# Designing an antibody Fv against a UPF0033 domain-containing protein

The target was a UPF0033 domain-containing protein from Bacillota.

Target sequence: MEIDVRGLSCPIPVIRTKAAVEKGEKSLLIMGDTEVARENVAKYLKGAGFSIVDNGVENGVWCIKAEK

Starting Fv, numbered sequentially along its heavy (H:) and light (L:) chains: VH: EVKLVESGGGLVQPGGSRKLSCAASGFTFSSYLMAWVRQAPGKGPEWVAFIFDDGDGKYYADTVTGRFTISRENAKNTLYLEMSSLRSEDTAMYYCARIELLPDGDFLIDYWGQGTSVTVSS VL: DVVMTQTPLSLPVSLGDQASISCRSSQSLVDYNGNNYLHWYLQKPGQSPKLLIYKASNRASGVPDRFSGSGSGTDFTLKISRVEAEDLGVYFCSQTYHTLATFGGGTKLEIK

Folding the sequences together gives this model.
Amino acid sequence: MEIDVRGLSCPIPVIRTKAAVEKGEKSLLIMGDTEVARENVAKYLKGAGFSIVDNGVENGVWCIKAEK
Amino acid sequence: EVKLVESGGGLVQPGGSRKLSCAASGFTFSSYLMAWVRQAPGKGPEWVAFIFDDGDGKYYADTVTGRFTISRENAKNTLYLEMSSLRSEDTAMYYCARIELLPDGDFLIDYWGQGTSVTVSS
Amino acid sequence: DVVMTQTPLSLPVSLGDQASISCRSSQSLVDYNGNNYLHWYLQKPGQSPKLLIYKASNRASGVPDRFSGSGSGTDFTLKISRVEAEDLGVYFCSQTYHTLATFGGGTKLEIK
């Protein structure tokens, strides 16, 4: 599942990620543009039992790939 | 019937501290995200703090970050707000709010308590 | 920051009139799927706010069909087709797209 949280502020990015996890999604690709959101999303996913497969930044856009 | 009852407000001096409580009933408290929302006299509401259903995710508005702490005790169906370093601009009615998380990632503040008043004045 | 501006600040009406309240956002509230993250609340005197309309145009449970919401992006309108005494109070719009919530300053619906 792909989740685009660019332009959104705390706590919206992590709320959207939580909603996807609670629907039973086990493979996530999340894109955002604030470091606070990147940190919050990564922390939430680890606590929810996901492995962070990729976590990078290109041109001010971060992308997290996570799998459970 | 969903019921949210706030308590712990009152008059406090600038720089002081206050702990608010919200007793919840009529729903499975541990299944819901919760928030504190405040409303200064004559103004629109302003969100203050937000907490995940399991109590681990805690988030704050910039206006209160570092001064306020949200927490919950799911076994007691109770939401808390610890306020410190209070300022005159913190004077407001404080509401306990239930948040319903929607499957599409949206959310709603679907129930508000009756509020507890905090007045910060010398 | 997102600024929510409501007009008018006060709206005097007679019972049975149509009422129209405007809400403008300093930033767009529509996502890539066309969802508008704009909600309306009514706060009756001495009470807490209650949800009326969510996602610009959807009535909350138990809200009469005389209430309708419209608009997209930055400009939104709440209409009441026939005002009843129970509709009096302060109406707030709020956005949940950019932050947890940002509310407008309110529109007071009152008897002429």
């Amino acid at each position: 599942m792909e989740i685009d949280v660019r332009g959104l502020s705390c706590p919206i990015p992590v709320i959207r990620t939580k909603a996807a996890v609670e629907k039973g999604e086990k493979s996530l690709l999340i894109m955002g543009d604030t470091e606070v959101a990147r940190e919050n999303v990564a922390k939430y996913l680890k606590g929810a039992g996901f492995s962070i497969v990729d976590n990078g930044v290109e041109n001010g856009v971060w992308c997290i790939k996570a799998e459970k | 019937e969903v019921k949210l009852v706030e308590s712990g407000g009152g008059l406090v001096q600038p720089g002081g501290s206050r702990k608010l409580s919200c007793a919840a009933s009529g729903f499975t408290f541990s299944s819901y995200l919760m928030a504190w929302v405040r409303q200064a006299p004559g103004k629109g509401p302003e969100w203050v703090a937000f907490i995940f259903d399991d109590g681990d995710g805690k988030y704050y508005a910039d206006t209160v970050t570092g001064r306020f702490t949200i927490s919950r005790e799911n076994a007691k169906n109770t939401l808390y707000l610890e306020m410190s370093s209070l300022r005159s601009e913190d004077t407001a009615m404080y509401y306990c709010a239930r948040i319903e998380l929607l499957p599409d990632g949206d959310f709603l503040i679907d129930y508000w308590g009756q509020g507890t008043s905090v007045t910060v004045s010398s | 920051d997102v600024v929510m501006t409501q007009t008018p600040l006060s709206l005097p009406v007679s019972l049975g009139d149509q009422a129209s309240i405007s809400c403008r956002s300093s930033q767009s509230l529509v996502d890539y799927n066309g969802n508008n993250y704009l909600h309306w609340y009514l706060q009756k005197p001495g009470q807490s706010p209650k949800l009326l309309i969510y996602k610009a145009s959807n009535r909350a449970s138990g809200v009469p069909d005389r209430f309708s919401g419209s608009g997209s992006g930055t400009d939104f309108t709440l209409k009441i087709s026939r005002v009843e005494a129970e509709d009096l109070g302060v109406y707030f719009c709020s956005q949940t797209y950019h932050t947890l919530a940002t509310f407008g300053g309110g529109t007071k619906l009152e008897i002429k």

All structures and changes in binding described here were computed, not measured.

## Around the target's Pro11 and Lys18

Changing H:tyrosine 59 to glycine, H:proline 103 to aspartate and L:tyrosine 37 to glutamate was predicted to weaken binding. H:Tyr59 had rested against the target's Cys10, Pro11, Val14 and Asn40 (target residues carry no prefix), whereas glycine made no lasting contact. The backbone hydrogen bond between L:His98 and Ser9 also disappeared. New salt bridges from L:Glu37 and H:Asp106 to Arg16 apparently could not compensate.

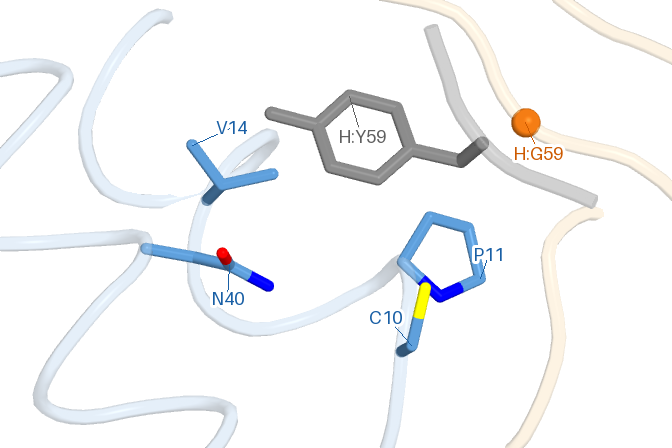
H:tyrosine 59 to glycine, with the old side chain gray, the new residue orange, and target Cys10, Pro11, Val14 and Asn40 blue. In every panel, a dashed line is a polar contact in that particular model; the text counts only contacts that most of the models share.

The variant combining H:leucine 33 to phenylalanine, L:tyrosine 37 to asparagine and L:threonine 99 to arginine showed a predicted affinity loss. H:Phe33 settled against Lys18, but H:Leu101 lost its contact there, perhaps through crowding. L:Asn37 gave up a faint contact with Arg16, and L:Arg99 only grazed Ser9, Cys10 and Ile12.

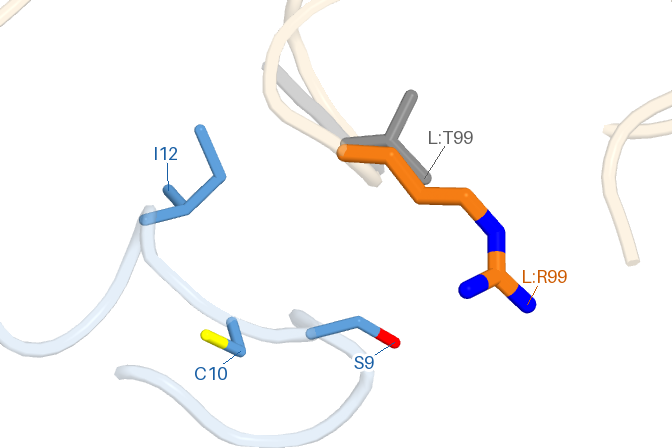
L:threonine 99 to arginine, beside target Ser9, Cys10 and Ile12.

The net result of H:phenylalanine 52 to methionine, H:aspartate 106 to proline and L:histidine 98 to tryptophan was poorer predicted binding. H:Met52 kept Val14 and Tyr44 but lost Lys18, while L:Trp98 leaned on Leu8 without the hydrogen bond to Ser9. H:Pro106 removed a negative charge near Arg16 and may have constrained its loop.

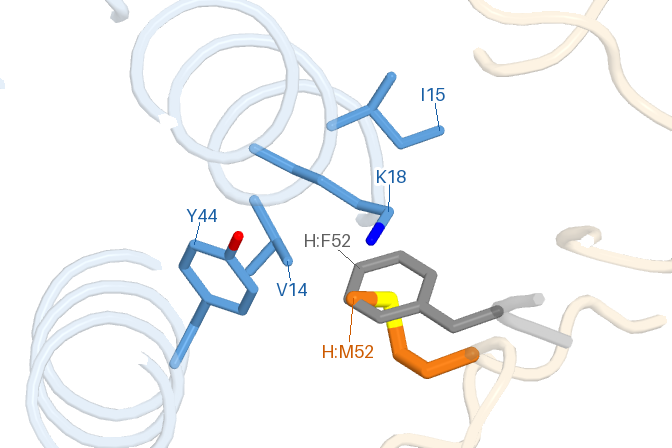
H:phenylalanine 52 to methionine, beside target Val14, Ile15, Lys18 and Tyr44.

The computed outcome of H:leucine 33 to phenylalanine, H:aspartate 53 to asparagine and H:phenylalanine 107 to aspartate was a loss of binding. The complex could not be modelled reliably, leaving the new contacts unknown. The substitutions did remove the charge behind H:Asp53's salt bridge to Lys18 and the ring that had covered Ile12 and Ile15.

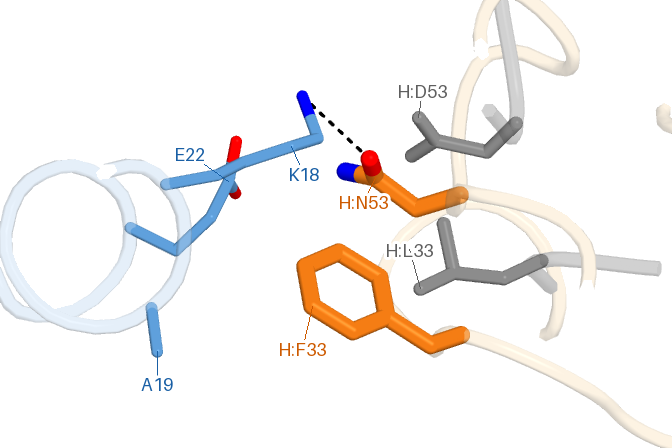
H:aspartate 53 to asparagine and H:leucine 33 to phenylalanine, with target Lys18, Ala19 and Glu22.

Changing H:leucine 33 to aspartate, H:phenylalanine 52 to methionine and L:asparagine 33 to leucine, still in the starting binder, was predicted to strengthen binding. H:Leu33 had only brushed Lys18, whereas aspartate formed a salt bridge, a plausible source of the gain. H:Met52 preserved the packing against Val14, Lys18 and Tyr44, and neither residue at L:33 engaged the target steadily. This became the best design so far.

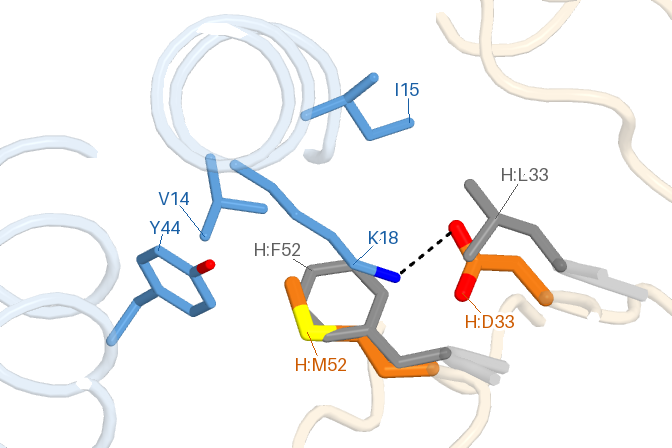
H:phenylalanine 52 to methionine and H:leucine 33 to aspartate, with target Val14, Ile15, Lys18 and Tyr44.

## Along the target helix at Ile15 and Arg16

The variant with H:aspartate 33 to serine, L:tyrosine 37 to threonine and L:tyrosine 97 to asparagine showed a large predicted affinity loss. Its placement on the target was uncertain. Neutral serine could not retain the salt bridge to Lys18, and both rings that had lain against Arg16 were gone.

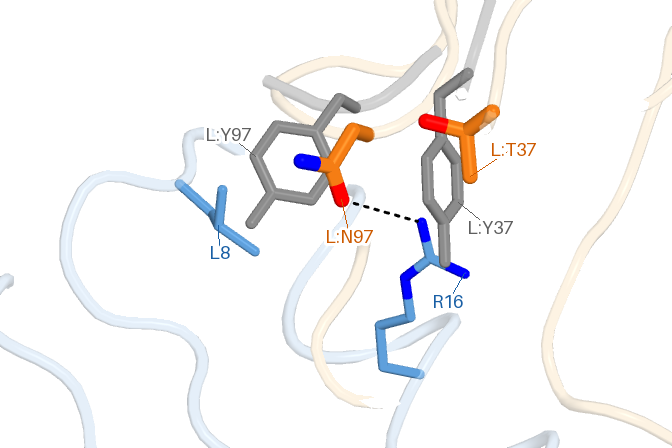
L:tyrosine 97 to asparagine and L:tyrosine 37 to threonine, with target Leu8 and Arg16.

Taken together, H:aspartate 33 to tyrosine, H:proline 103 to methionine and H:glycine 105 to tyrosine gave much poorer predicted binding. Again no dependable complex emerged. One of Lys18's acidic partners was removed, as was the proline against Lys23. Tyrosine may also have been too bulky where glycine had skimmed Ile15, Arg16 and Ala19.

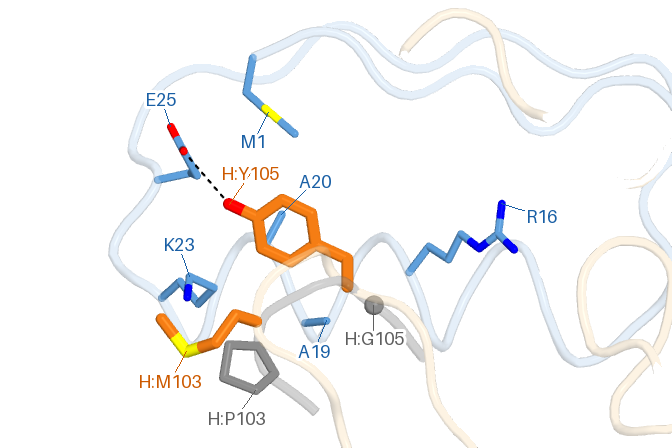
H:glycine 105 to tyrosine and H:proline 103 to methionine, with target Arg16, Ala19, Ala20 and Lys23.

The computed outcome of H:phenylalanine 50 to tyrosine, L:tyrosine 97 to leucine and L:histidine 98 to tyrosine was a gain in binding, and all three were carried forward. H:Tyr50 still covered Pro11 and Ile15, and L:Tyr98 kept the backbone bond to Ser9. L:Leu97 exchanged packing against Arg16 for glancing contacts with Leu8, Ile12 and Arg16. These contacts did not explain the improvement.

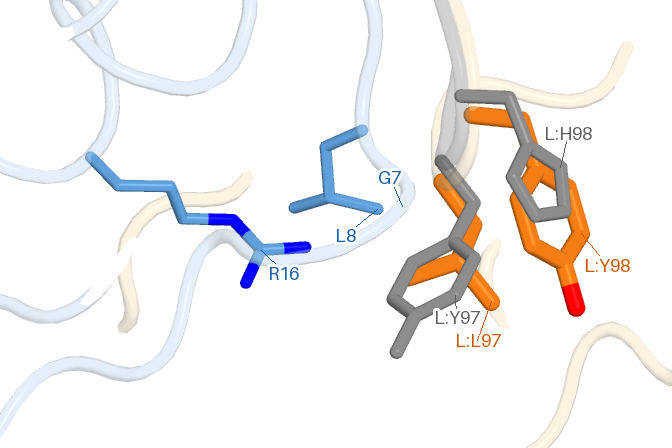
L:histidine 98 to tyrosine and L:tyrosine 97 to leucine, with target Gly7, Leu8 and Arg16.

Changing H:aspartate 53 to threonine, H:phenylalanine 107 to aspartate and L:threonine 99 to asparagine was predicted to weaken binding greatly. H:Thr53 merely grazed Lys18, ending that salt bridge. H:Asp107 lost Ile12 and set a carboxylate against nonpolar Ile15, where shedding its water was probably costly. L:Asn99, like threonine, stayed at the margin.

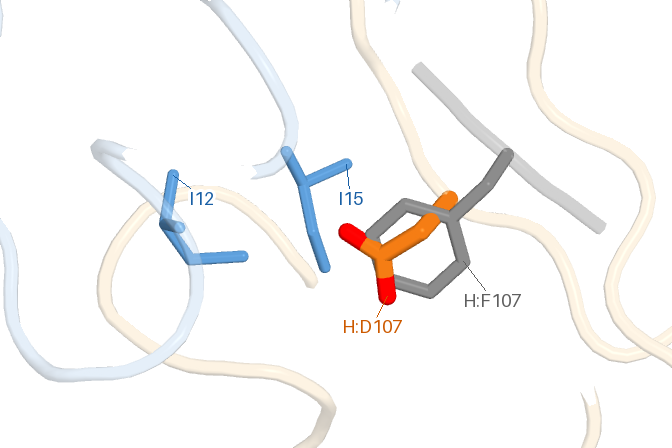
H:phenylalanine 107 to aspartate, beside target Ile12 and Ile15.

## CDR-H2 and the target surface from Pro11 to Tyr44

The variant pairing H:methionine 52 to leucine with H:glycine 57 to asparagine showed a predicted affinity gain and became the best design so far. H:Leu52 kept Lys18 and Tyr44 but released Val14. H:Asn57 lightly touched Lys43 and Tyr44, where glycine had made no steady contact, and neighbouring H:Asp56 gained a backbone hydrogen bond with Lys43. Extending this edge of the interface may have helped.

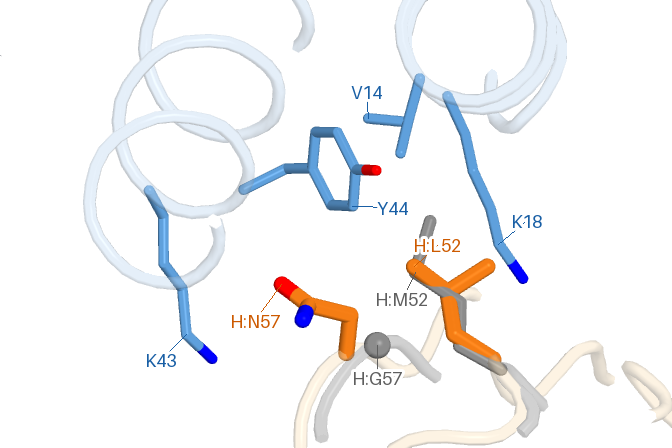
H:methionine 52 to leucine and H:glycine 57 to asparagine, with target Val14, Lys18, Lys43 and Tyr44.

The net result of H:aspartate 33 to tryptophan, H:aspartate 56 to glutamine and H:tyrosine 59 to valine was much poorer predicted binding. The binder could not be placed with confidence. Losing the salt bridge to Lys18 and the broad ring over Pro11 were likely costs; whether the bond to Lys43 survived was unknown.

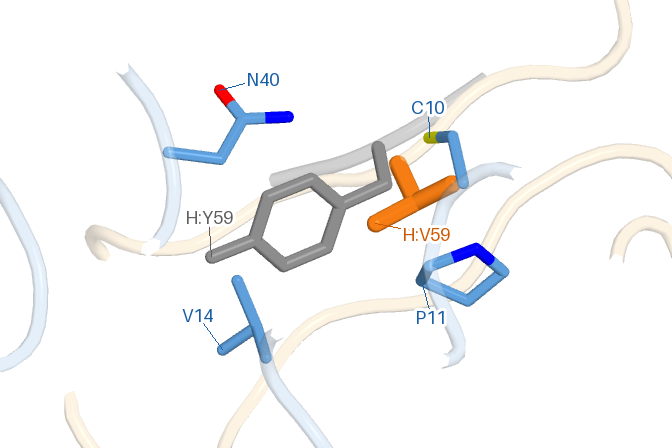
H:tyrosine 59 to valine, superimposed on the earlier design's pose, with target Cys10, Pro11, Val14 and Asn40.

The computed outcome of H:tyrosine 50 to phenylalanine, H:tyrosine 59 to valine and L:tyrosine 98 to asparagine was a large loss of binding. H:Phe50 retained Pro11 and Ile15, and L:Asn98 kept the Ser9 bond while adding Leu8. H:Val59 reached Cys10 and Pro11 but no longer Val14 or Asn40, suggesting that it was too short. H:Pro103 also lost its packing against Lys23.

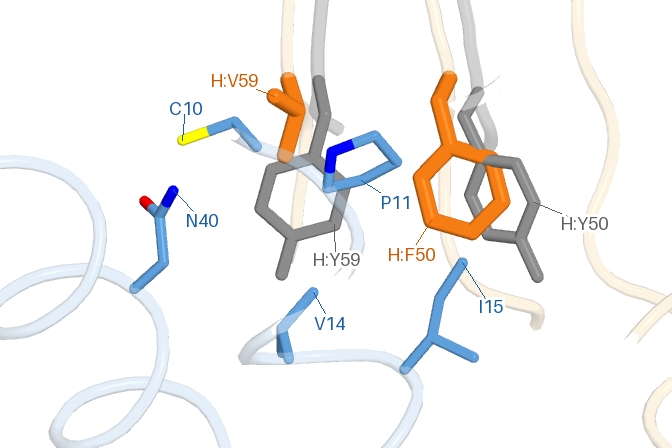
H:tyrosine 59 to valine and H:tyrosine 50 to phenylalanine, with target Cys10, Pro11, Val14, Ile15 and Asn40.

Changing H:aspartate 33 to tyrosine, H:leucine 52 to tryptophan and L:threonine 96 to methionine was predicted to weaken binding greatly. No trustworthy model of the complex resulted. Two bulky rings replaced an acid and a leucine beside Lys18, removing a charge pair and possibly crowding the site. L:Thr96 had only brushed Ile12.

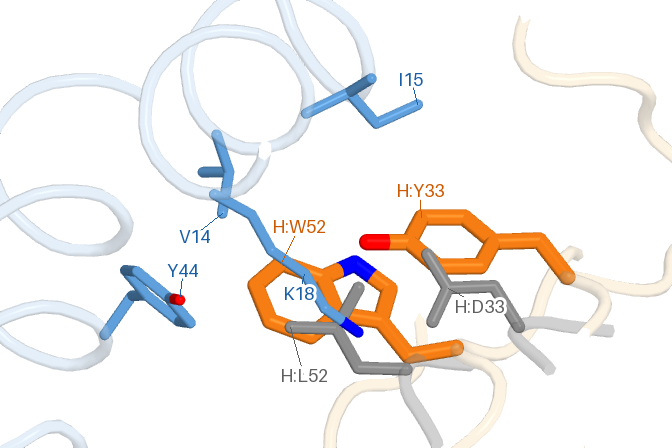
H:leucine 52 to tryptophan and H:aspartate 33 to tyrosine, with target Val14, Ile15, Lys18 and Tyr44.

## CDR-H3 against the target helix

The variant carrying only H:phenylalanine 107 to isoleucine showed a predicted affinity gain, and the substitution was kept. Isoleucine held Ile15 but lost Ile12, and H:Pro103 no longer rested against Lys23, so the contacts alone did not explain the gain. A compact, nonpolar side chain may have fitted beside Ile15 more comfortably than the ring.

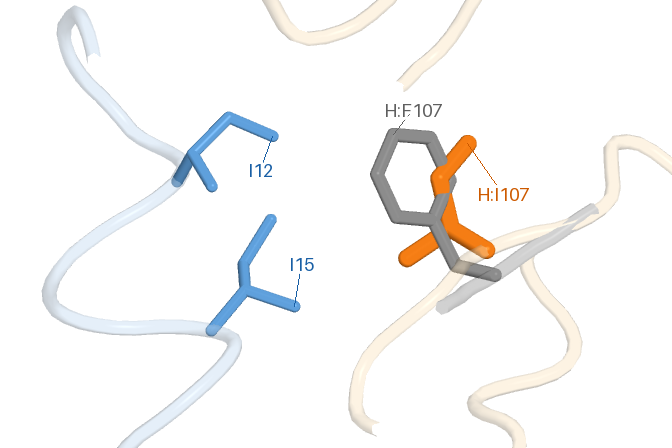
H:phenylalanine 107 to isoleucine, beside target Ile12 and Ile15.

The result of H:leucine 101 to valine was poorer predicted binding. Leucine had lain against Lys18 and Ala19, whereas valine only grazed Ile15. Since both are nonpolar and nothing else was substituted, valine's shorter reach was the likely cause.

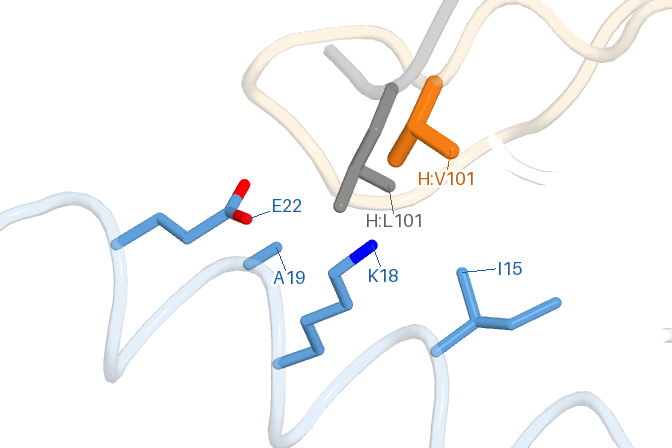
H:leucine 101 to valine, with target Ile15, Lys18, Ala19 and Glu22.

## The interface as a whole

The best design overall was the variant that introduced H:Ile107, predicted to bind far better than the start, with a confidently modelled interface. It also carried H:Asp33, H:Tyr50, H:Leu52, H:Asn57, L:Leu33, L:Leu97 and L:Tyr98.

Final sequence: VH: EVKLVESGGGLVQPGGSRKLSCAASGFTFSSYDMAWVRQAPGKGPEWVAYILDDGDNKYYADTVTGRFTISRENAKNTLYLEMSSLRSEDTAMYYCARIELLPDGDILIDYWGQGTSVTVSS VL: DVVMTQTPLSLPVSLGDQASISCRSSQSLVDYLGNNYLHWYLQKPGQSPKLLIYKASNRASGVPDRFSGSGSGTDFTLKISRVEAEDLGVYFCSQTLYTLATFGGGTKLEIK

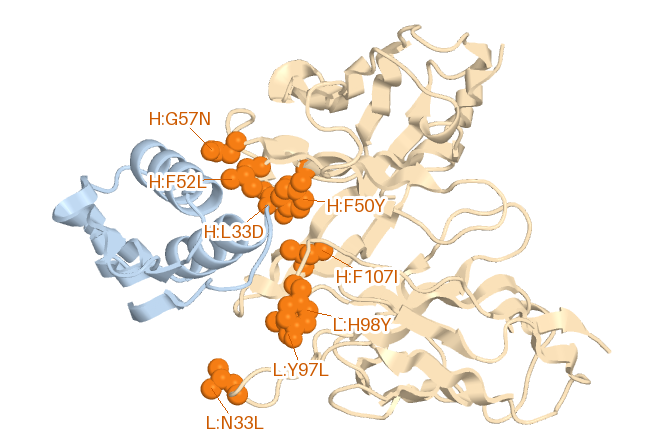
The final complex, with the target pale blue, the binder pale orange and side chains that differ from the start as orange spheres.

The predictions favored a binder that covered the target's nonpolar patch at Pro11, Val14 and Ile15 with aromatic H:Trp47, H:Tyr50 and H:Tyr59 and aliphatic L:Leu100 and H:Ile107. At Lys18 they favored aspartates at H:33 and H:53 to pair with its charge, even though H:Asp53 lay near Glu22, and leucines at H:52 and H:101 to pack alongside. Around the rim, backbone hydrogen bonds linked L:Tyr98 to Ser9, H:Gly105 to Arg16 and H:Asp56 to Lys43, while L:Tyr37 met Arg16 and H:Asn57 met Tyr44.

The predictions disfavored variants that removed either acid beside Lys18, put an aromatic ring at H:33, shortened H:59 or H:101, or placed aspartate at H:107. Only isoleucine over phenylalanine at H:107 and leucine over valine at H:101 were tested singly; the other preferences were inferred from combined substitutions or modelled contacts.